The target was a DUF6514 family protein from uncultured Oscillibacter sp.: MSGNDAHSSGHTYQYELYQMASAGSSSPYGILGRERLGGAWATVAVIAAFSDNREAVMRLAEKCTDLQLSPGQLLDVVSDFIAQESMDAPSRRKRGTQ

The starting binder was an antibody Fv, numbered sequentially along each chain: VH: EVQLQQSGAELVKPGASVKLSCKASGYTFKNSIIHWVKQRPGRGLEWIGRIHPGFGLTKYNEKFKSKATLTVDKPSSTAYMQLSSLTSEDSAVYYCAREPLFGDYALDYWGQGTTLTVSS VL: QAVVTQESALTTSPGETVTLTCRSSTGAVTTSNYANWVQEKPDHLFTGLIGGTSNRLPGVPARFSGSLIGNKAALTITGAQTEDEAIYFCALRINREWVFGGGTKLTVL

Predicted complex (target, then binder):
Amino acid sequence: MSGNDAHSSGHTYQYELYQMASAGSSSPYGILGRERLGGAWATVAVIAAFSDNREAVMRLAEKCTDLQLSPGQLLDVVSDFIAQESMDAPSRRKRGTQ
Amino acid sequence: EVQLQQSGAELVKPGASVKLSCKASGYTFKNSIIHWVKQRPGRGLEWIGRIHPGFGLTKYNEKFKSKATLTVDKPSSTAYMQLSSLTSEDSAVYYCAREPLFGDYALDYWGQGTTLTVSS
Amino acid sequence: QAVVTQESALTTSPGETVTLTCRSSTGAVTTSNYANWVQEKPDHLFTGLIGGTSNRLPGVPARFSGSLIGNKAALTITGAQTEDEAIYFCALRINREWVFGGGTKLTVL
């Protein structure tokens, strides 16, 4: 044991895919962030419904966890992801419609 | 100790491209953002953009979006900025600066700058 | 397009307290702008002093402090020293991008 909490083995923050139960939008996936406080995990950040790409959001959440991203910086990361996702996806959505 | 070592001065012709480098040491490269900044005499500092080595994400100032391309090579802990279609307006000193992912939005360490001269 | 404005130049003397300011064209500067202060010394030597409005960065002397004063970000040097003669840039986070001021040339006589 590292002398602290088993939940503290390398992680103070955890991020995971988030989808509200009532969300029916075309971009239903978001990210939820938790912080380990006193042996429990508390939700400290939520950015809802920003992407239609479940796998990409899951990978982003995994990277946020692996990097131990501060919750205060999550909004910038998601903003940059949204901007880059639009650039990476325009040919998927618009190619052939011209 | 944290260091950002930038590549040497460049003298290039209009219309060419150039790739500037910023080698990081003294910290875990993927745990920080690298920002690029342009300095011209009398013009102050202009933010060009940022790259997140750990996420592979970039953000550009709209002014530089068609001019600059930011990349990283994680194994060598090196950030790159390519500038294309060079003109005399691109003559400047270019800096890389670090922002830790765990900080309060701090540009804490700066490279020594790379002087780019675009001359006909 | 956001403009960040600083005093062009200030003169002080060793031992004096001097305050540099940083104003935004978009409105009052708040903690959500995460004001940074960066020092430039000769030969393009840039050093971060303050991040997140008031957080002194590691190794920065205690005479440097950051704050909000009125609608502006401020850098205060309490007991200026001759080696503080430099150009000081502020940077504000606006629309998730950094916008730099024009820099203040501080002369210490």

All structures were computer models, and the effects on binding were predicted from them rather than measured.

The first candidate carried VH Gly54 to Leu, Phe102 to Gly and Gly103 to Arg; relative to the starting sequence, predicted binding deteriorated sharply. No reliable complex emerged, so the new contacts could not be read. VH Gly103 had made a backbone hydrogen bond to target Gln73, and moving the glycine while adding a long side chain may have distorted CDR-H3. The starting design remained the parent sequence.

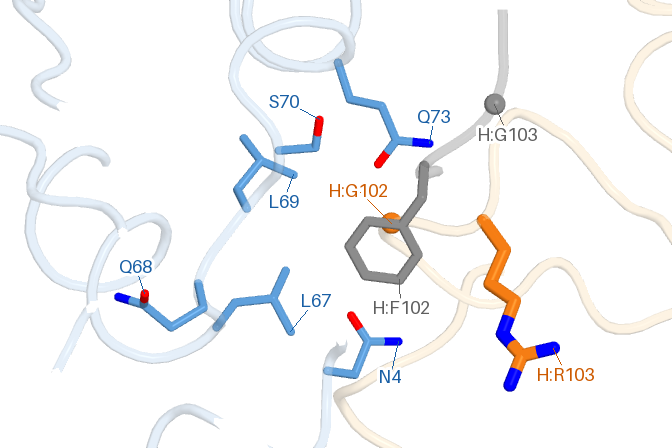
VH Phe102 to Gly and Gly103 to Arg near target Ser70 and Gln73, with old side chains gray, new ones orange and target residues blue. Only one of the repeated predictions is pictured each time, with dashes for its possible hydrogen bonds; only those that persist from model to model count as bonds in the text.

If tested, VH Asn31 to Asp and Phe102 to Pro with VL Arg93 to Asn were expected to come out behind the parent sequence. The neutral VL Asn93 gave up the salt bridge to target Asp76, a plausible cost. Beside the new proline, VH Pro100 also lost its backbone hydrogen bond to target Gln73, and VH Leu101 came away from target Leu69.

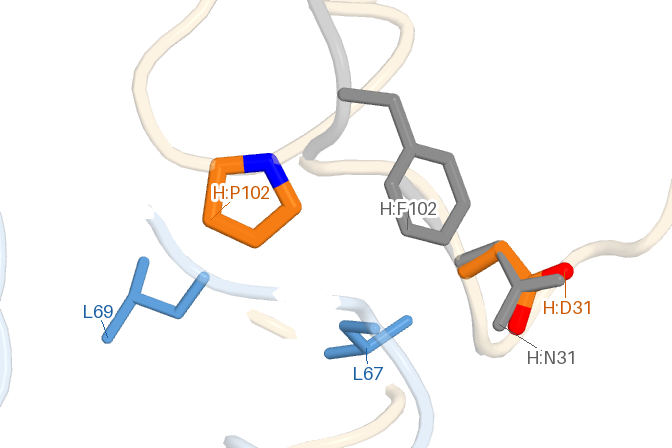
VH Phe102 to Pro and Asn31 to Asp near target Leu67 and Leu69, with the old binder laid onto the new pose.

With VH Phe55 to Gln, Leu57 to Tyr and Pro100 to Ile included, the binder was predicted to underperform the parent sequence badly. It could not be placed on the target with confidence. VH Phe55 had rested against target Leu60, Lys63, Cys64, Leu67, Leu69 and Val77, a largely hydrophobic patch that probably suited a polar amide poorly.

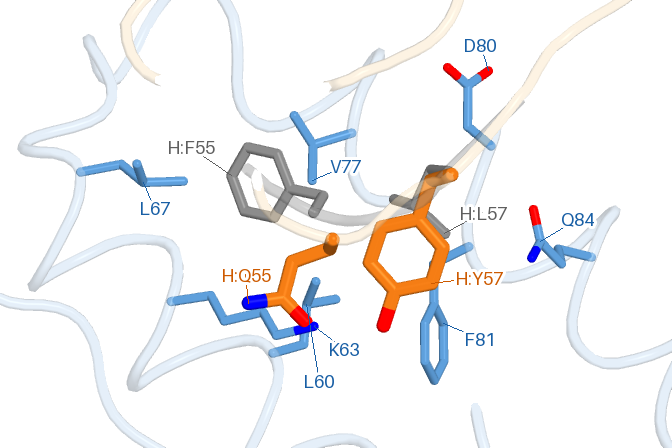
VH Phe55 to Gln and Leu57 to Tyr, laid onto the earlier pose, near target Leu60, Val77 and Phe81.

VH Gly56 to Asp and Thr58 to Tyr with VL Arg93 to Lys appeared to improve modelled binding greatly. Both CDR-H2 positions had only grazed target Gln84; now both made backbone hydrogen bonds to it, and the tyrosine lay against it. VL Lys93 preserved the salt bridge to target Asp76 and added packing there. A closer fit to the target helix may explain the gain, and this candidate became the parent sequence.

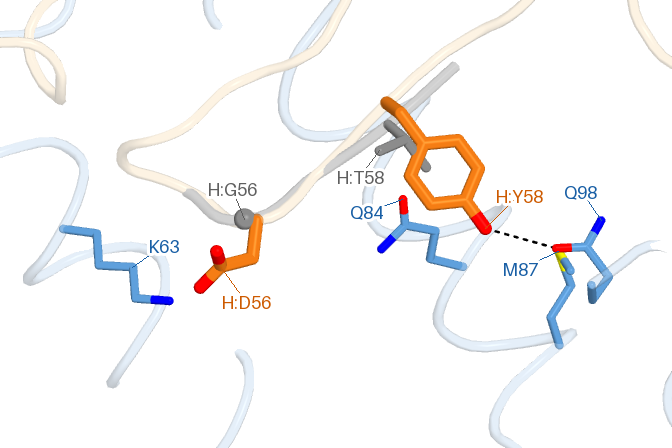
VH Thr58 to Tyr and Gly56 to Asp near target Lys63, Gln84 and Met87.

Next came VH Ile33 to Thr and Tyr105 to Gly; relative to the parent sequence, computed binding improved. The contacts did not readily explain it: VH position 33 was peripheral, and removing the tyrosine sacrificed packing against target Ser70, Gly72 and Gln73. VL Tyr34 did take over the hydrogen bond to the backbone of target Gly72, and VH Leu101 gained a backbone bond to target Gln73. Both mutations were carried forward.

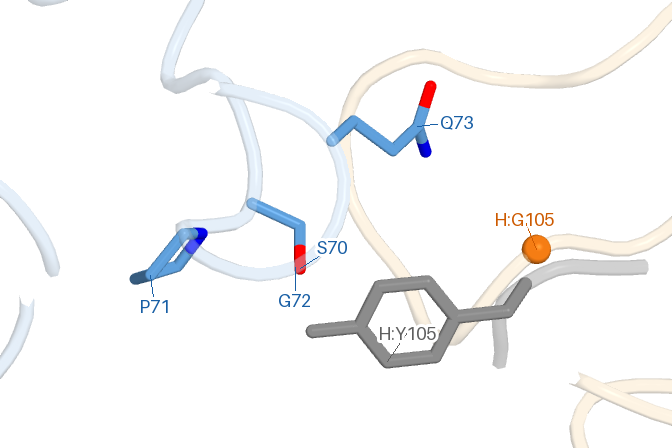
VH Tyr105 to Gly beside target Ser70, Pro71, Gly72 and Gln73.

A candidate with VH Asn31 to Leu, Tyr58 to Arg and Lys59 to Arg was expected to come out about level with the parent sequence. VH Leu31 reached target Leu67, VH Arg58 kept the backbone bond to target Gln84, and VH Arg59 added a salt bridge to target Asp80 and a hydrogen bond to Ser79. Packing lost by VH residues 57, 58 and 102 perhaps offset these gains. The mutations were not kept.

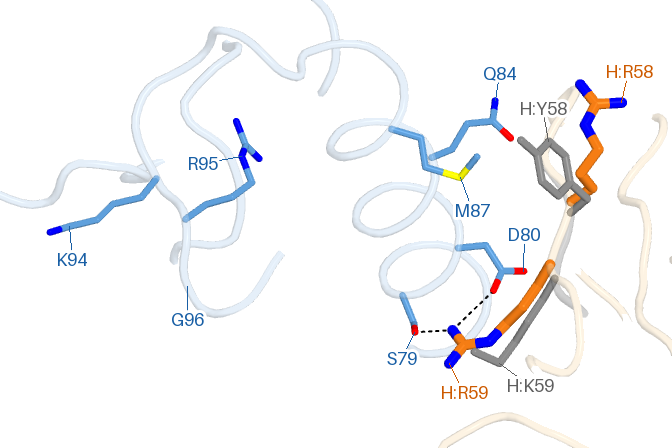
VH Tyr58 to Arg and Lys59 to Arg near target Ser79, Asp80 and Gln84.

As long as it carried VH Tyr58 to Ala, Leu101 to Phe and Gly103 to Ser, the binder was predicted to underperform the parent sequence. The alanine no longer held target Gln84, and neighbouring VH Asp56 lost its bond there too. VH Phe101 still covered target Leu67 and Leu69, while the backbone bond from VH position 103 shifted from target Ser70 to Gln73. Either loop could have been responsible.

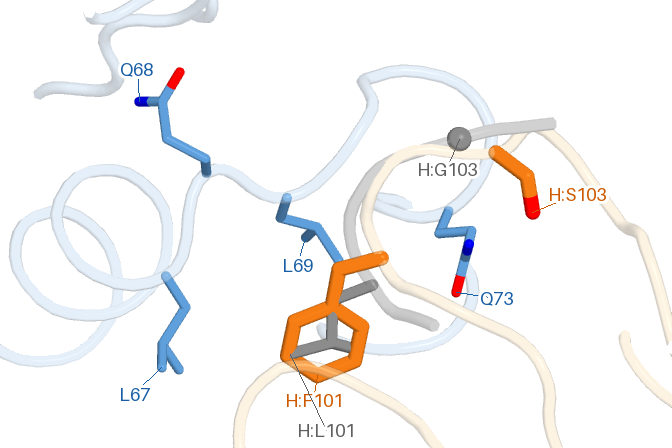
VH Leu101 to Phe and Gly103 to Ser near target Leu67, Leu69 and Gln73.

VH Leu57 to Phe and Leu101 to Phe with VL Tyr34 to His appeared to impair computed binding. VH Phe57 retained the leucine's contacts and extended to target Leu60, but VH Tyr58 lost its backbone bond to target Gln84. The shorter VL His34 also dropped the hydrogen bond to target Gly72. The extra aromatic surface apparently did not compensate.

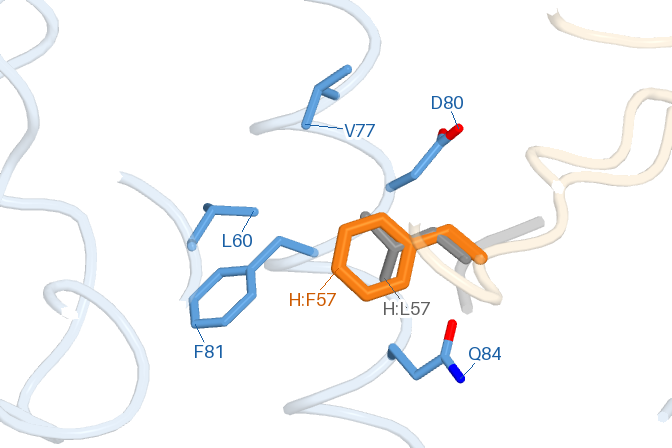
VH Leu57 to Phe among target Leu60, Val77, Asp80, Phe81 and Gln84.

For VH Gly54 to Ala, Phe55 to Leu and Tyr58 to Thr, predicted binding deteriorated relative to the parent sequence. The alanine met target Leu67 and the threonine hydrogen-bonded to target Gln84, but VH Leu55 fell short of target Leu60, Cys64 and Leu69. This suggested that the patch needed the ring's breadth as well as its hydrophobicity.

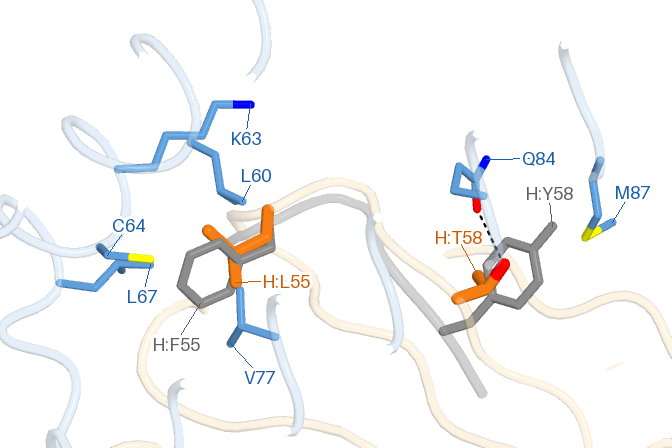
VH Phe55 to Leu and Tyr58 to Thr near target Leu60, Leu67, Val77 and Gln84.

If tested, VH Leu57 to Glu, Leu101 to His and Gly103 to Ala were expected to finish far behind the parent sequence. The glutamate occupied the leucine's site, putting a carboxylate against target Val77 and Phe81 and close to Asp80, where desolvation and repulsion were both likely penalties. VH His101 kept the main-chain bond with target Ser70 but let go of target Leu67 and Gln73.

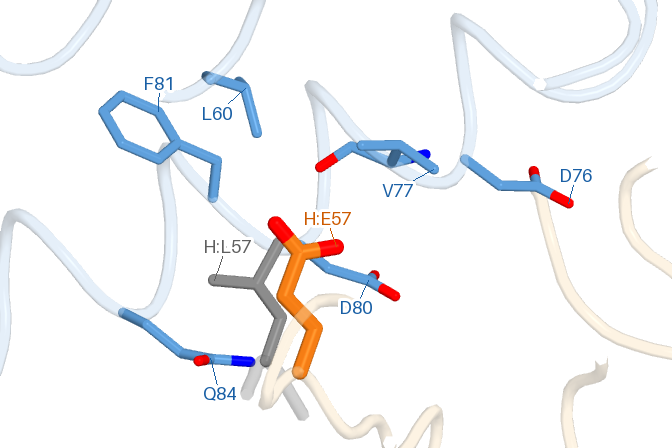
VH Leu57 to Glu beside target Val77, Asp80 and Phe81.

With VH Phe55 to Met and Lys59 to Tyr in place, the binder was predicted to trail the parent sequence. Methionine covered part of the hydrophobic patch and made a backbone bond to target Lys63, but lacked the ring's packing against target Leu60 and Lys63. VH Tyr59 added contact with target Ala83, while VH Leu57 withdrew from target Gln84. A flexible chain seemed an incomplete substitute for the ring.

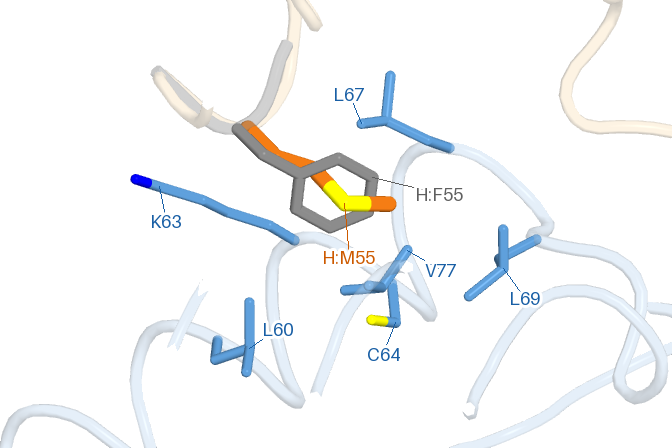
VH Phe55 to Met among target Leu60, Lys63, Cys64, Leu67, Leu69 and Val77.

VH Lys30 to Ala, Asn31 to Asp and Phe55 to Asn appeared to impair modelled binding severely. The small, polar VH Asn55 merely brushed the patch that phenylalanine had covered, probably the main loss. Shortening VH Lys30 removed further packing from target Leu67, and VH Asp56 lost its bond to target Gln84.

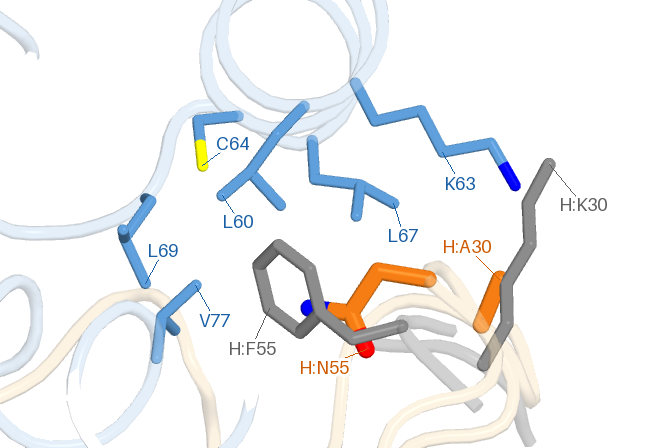
VH Phe55 to Asn and Lys30 to Ala near target Lys63, Leu67 and Val77.

The next candidate combined VH His52 to Glu, Glu99 to Ile and Gly105 to Phe; relative to the parent sequence, predicted binding improved. Isoleucine removed a negative charge near target Asp76, which gained a salt bridge from VH Arg50, and the new ring settled against target Gly72, Gln73 and Asp76. VH Glu52, however, traded a hydrogen bond to target Asp80 for a like-charge approach, so it may simply have been tolerated. All three mutations entered the parent sequence.

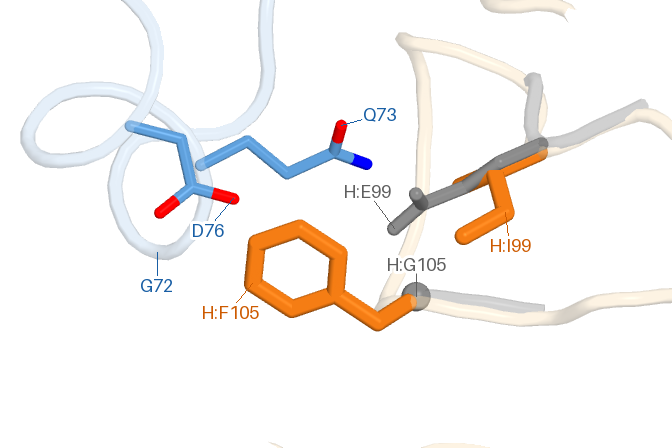
VH Gly105 to Phe and Glu99 to Ile near target Gly72, Gln73 and Asp76.

VH Gly54 to Arg, Leu57 to Ile and Gly103 to Asn were expected to come out far behind that parent sequence. The arginine lay along target Lys63 and Leu67, but the β-branched isoleucine missed target Val77 and Phe81, and VH Phe55 slipped off target Leu69. VH Asn103 lacked the glycine's backbone bond to target Ser70. New salt bridges from VL Arg96 to target Asp76 and Asp80 apparently could not make up the difference.

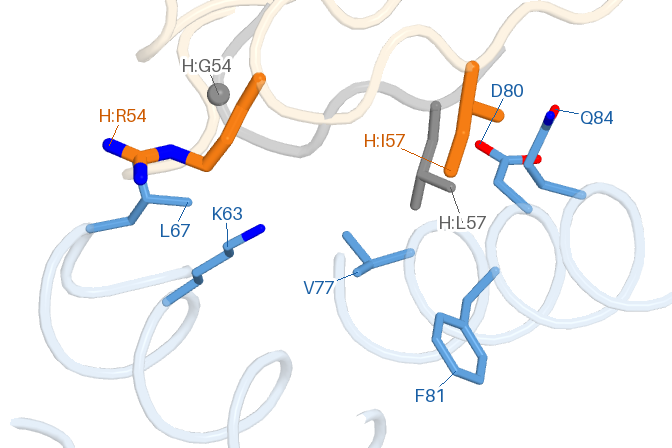
VH Leu57 to Ile and Gly54 to Arg near target Lys63, Leu67, Val77 and Phe81.

With VH Pro100 to Leu, VH Phe105 to Thr and VL Arg96 to Asn included, the binder was predicted to track the parent sequence closely. VH Leu100 kept the backbone bond to target Gln73, and VL Asn96 still hydrogen-bonded to target Ser79, though it left Leu75. The threonine gave up target Gly72 and Asp76, where new contacts from VL Tyr34 and Lys93 perhaps compensated. The parent sequence was retained.

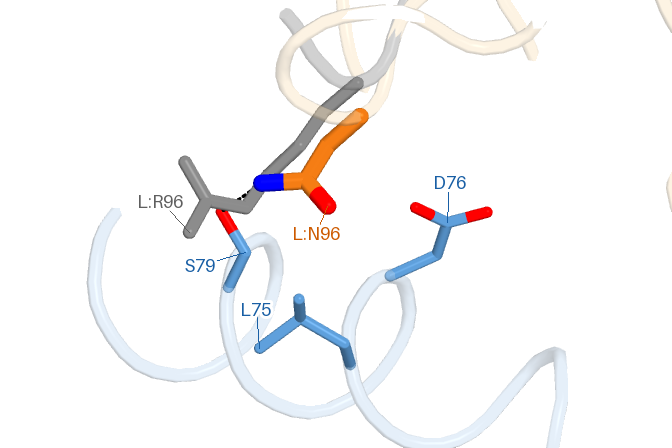
VL Arg96 to Asn beside target Leu75, Asp76 and Ser79.

VH Arg50 to Ser and Phe55 to Val appeared to impair computed binding drastically. Serine abolished the arginine's salt bridges to target Asp76 and Asp80, and valine reached only target Leu60 within the hydrophobic patch. VH Lys59 picked up a salt bridge to target Asp80, but VH Phe102 lost target Thr12, Tyr13 and Gln68. The costs in charge and packing could not be separated.

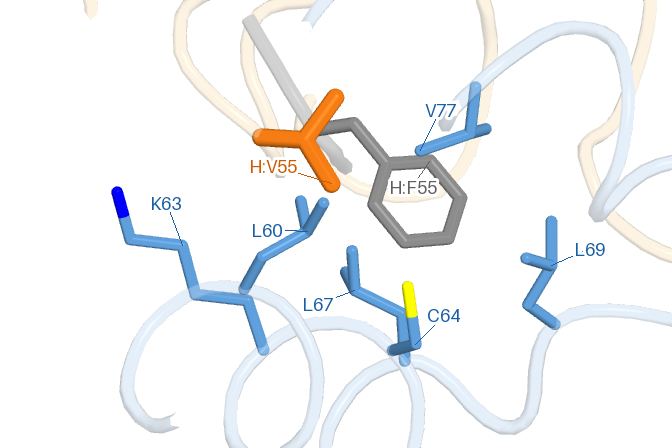
VH Phe55 to Val near target Leu60, Cys64, Leu67 and Val77.

The best design overall was the thirteenth candidate, predicted to bind far better than the start. It differed by VH Ile33 to Thr, His52 to Glu, Gly56 to Asp, Thr58 to Tyr, Glu99 to Ile and Tyr105 to Phe, and VL Arg93 to Lys: VH: EVQLQQSGAELVKPGASVKLSCKASGYTFKNSTIHWVKQRPGRGLEWIGRIEPGFDLYKYNEKFKSKATLTVDKPSSTAYMQLSSLTSEDSAVYYCARIPLFGDFALDYWGQGTTLTVSS VL: QAVVTQESALTTSPGETVTLTCRSSTGAVTTSNYANWVQEKPDHLFTGLIGGTSNRLPGVPARFSGSLIGNKAALTITGAQTEDEAIYFCALKINREWVFGGGTKLTVL

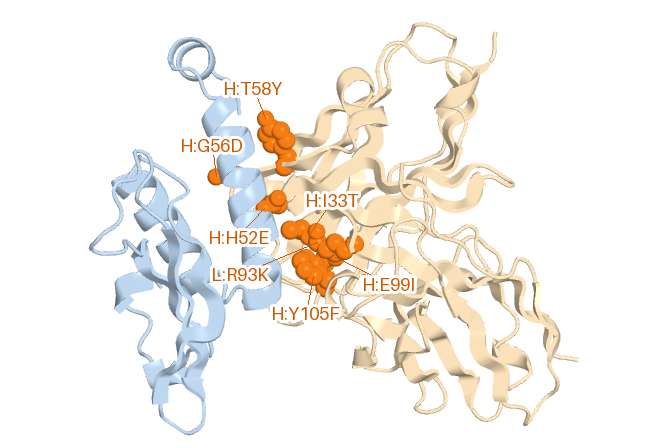
The final complex, with the target pale blue, the binder pale orange and side chains that differ from the start as orange spheres.

Because mutations always came in groups, the preferences at single positions remained inferences. The predictions favored hydrophobic coverage: phenylalanine at VH 55 for the patch around target Leu60, Leu67 and Val77, leucine at VH 57 against target Val77 and Phe81, and leucine at VH 101 against target Leu67 and Leu69. They also favored positive charge facing target Asp76 and Asp80, supplied by VH Arg50 and VL Lys93, with a neutral residue at VH 99. Backbone hydrogen bonds completed the interface, from VH Asp56 and Tyr58 to target Gln84 and from CDR-H3 to target Ser70 and Gln73. VH 105 and VL 96 seemed more permissive.

The predictions disfavored smaller or polar residues at VH 55, aromatic, acidic or β-branched residues at VH 57, rings at VH 101, and loss of the charge at VH 50 or VL 93. They also favored keeping glycine at VH 54 and 103, since every candidate with a side chain at either position, even a methyl group, fell behind.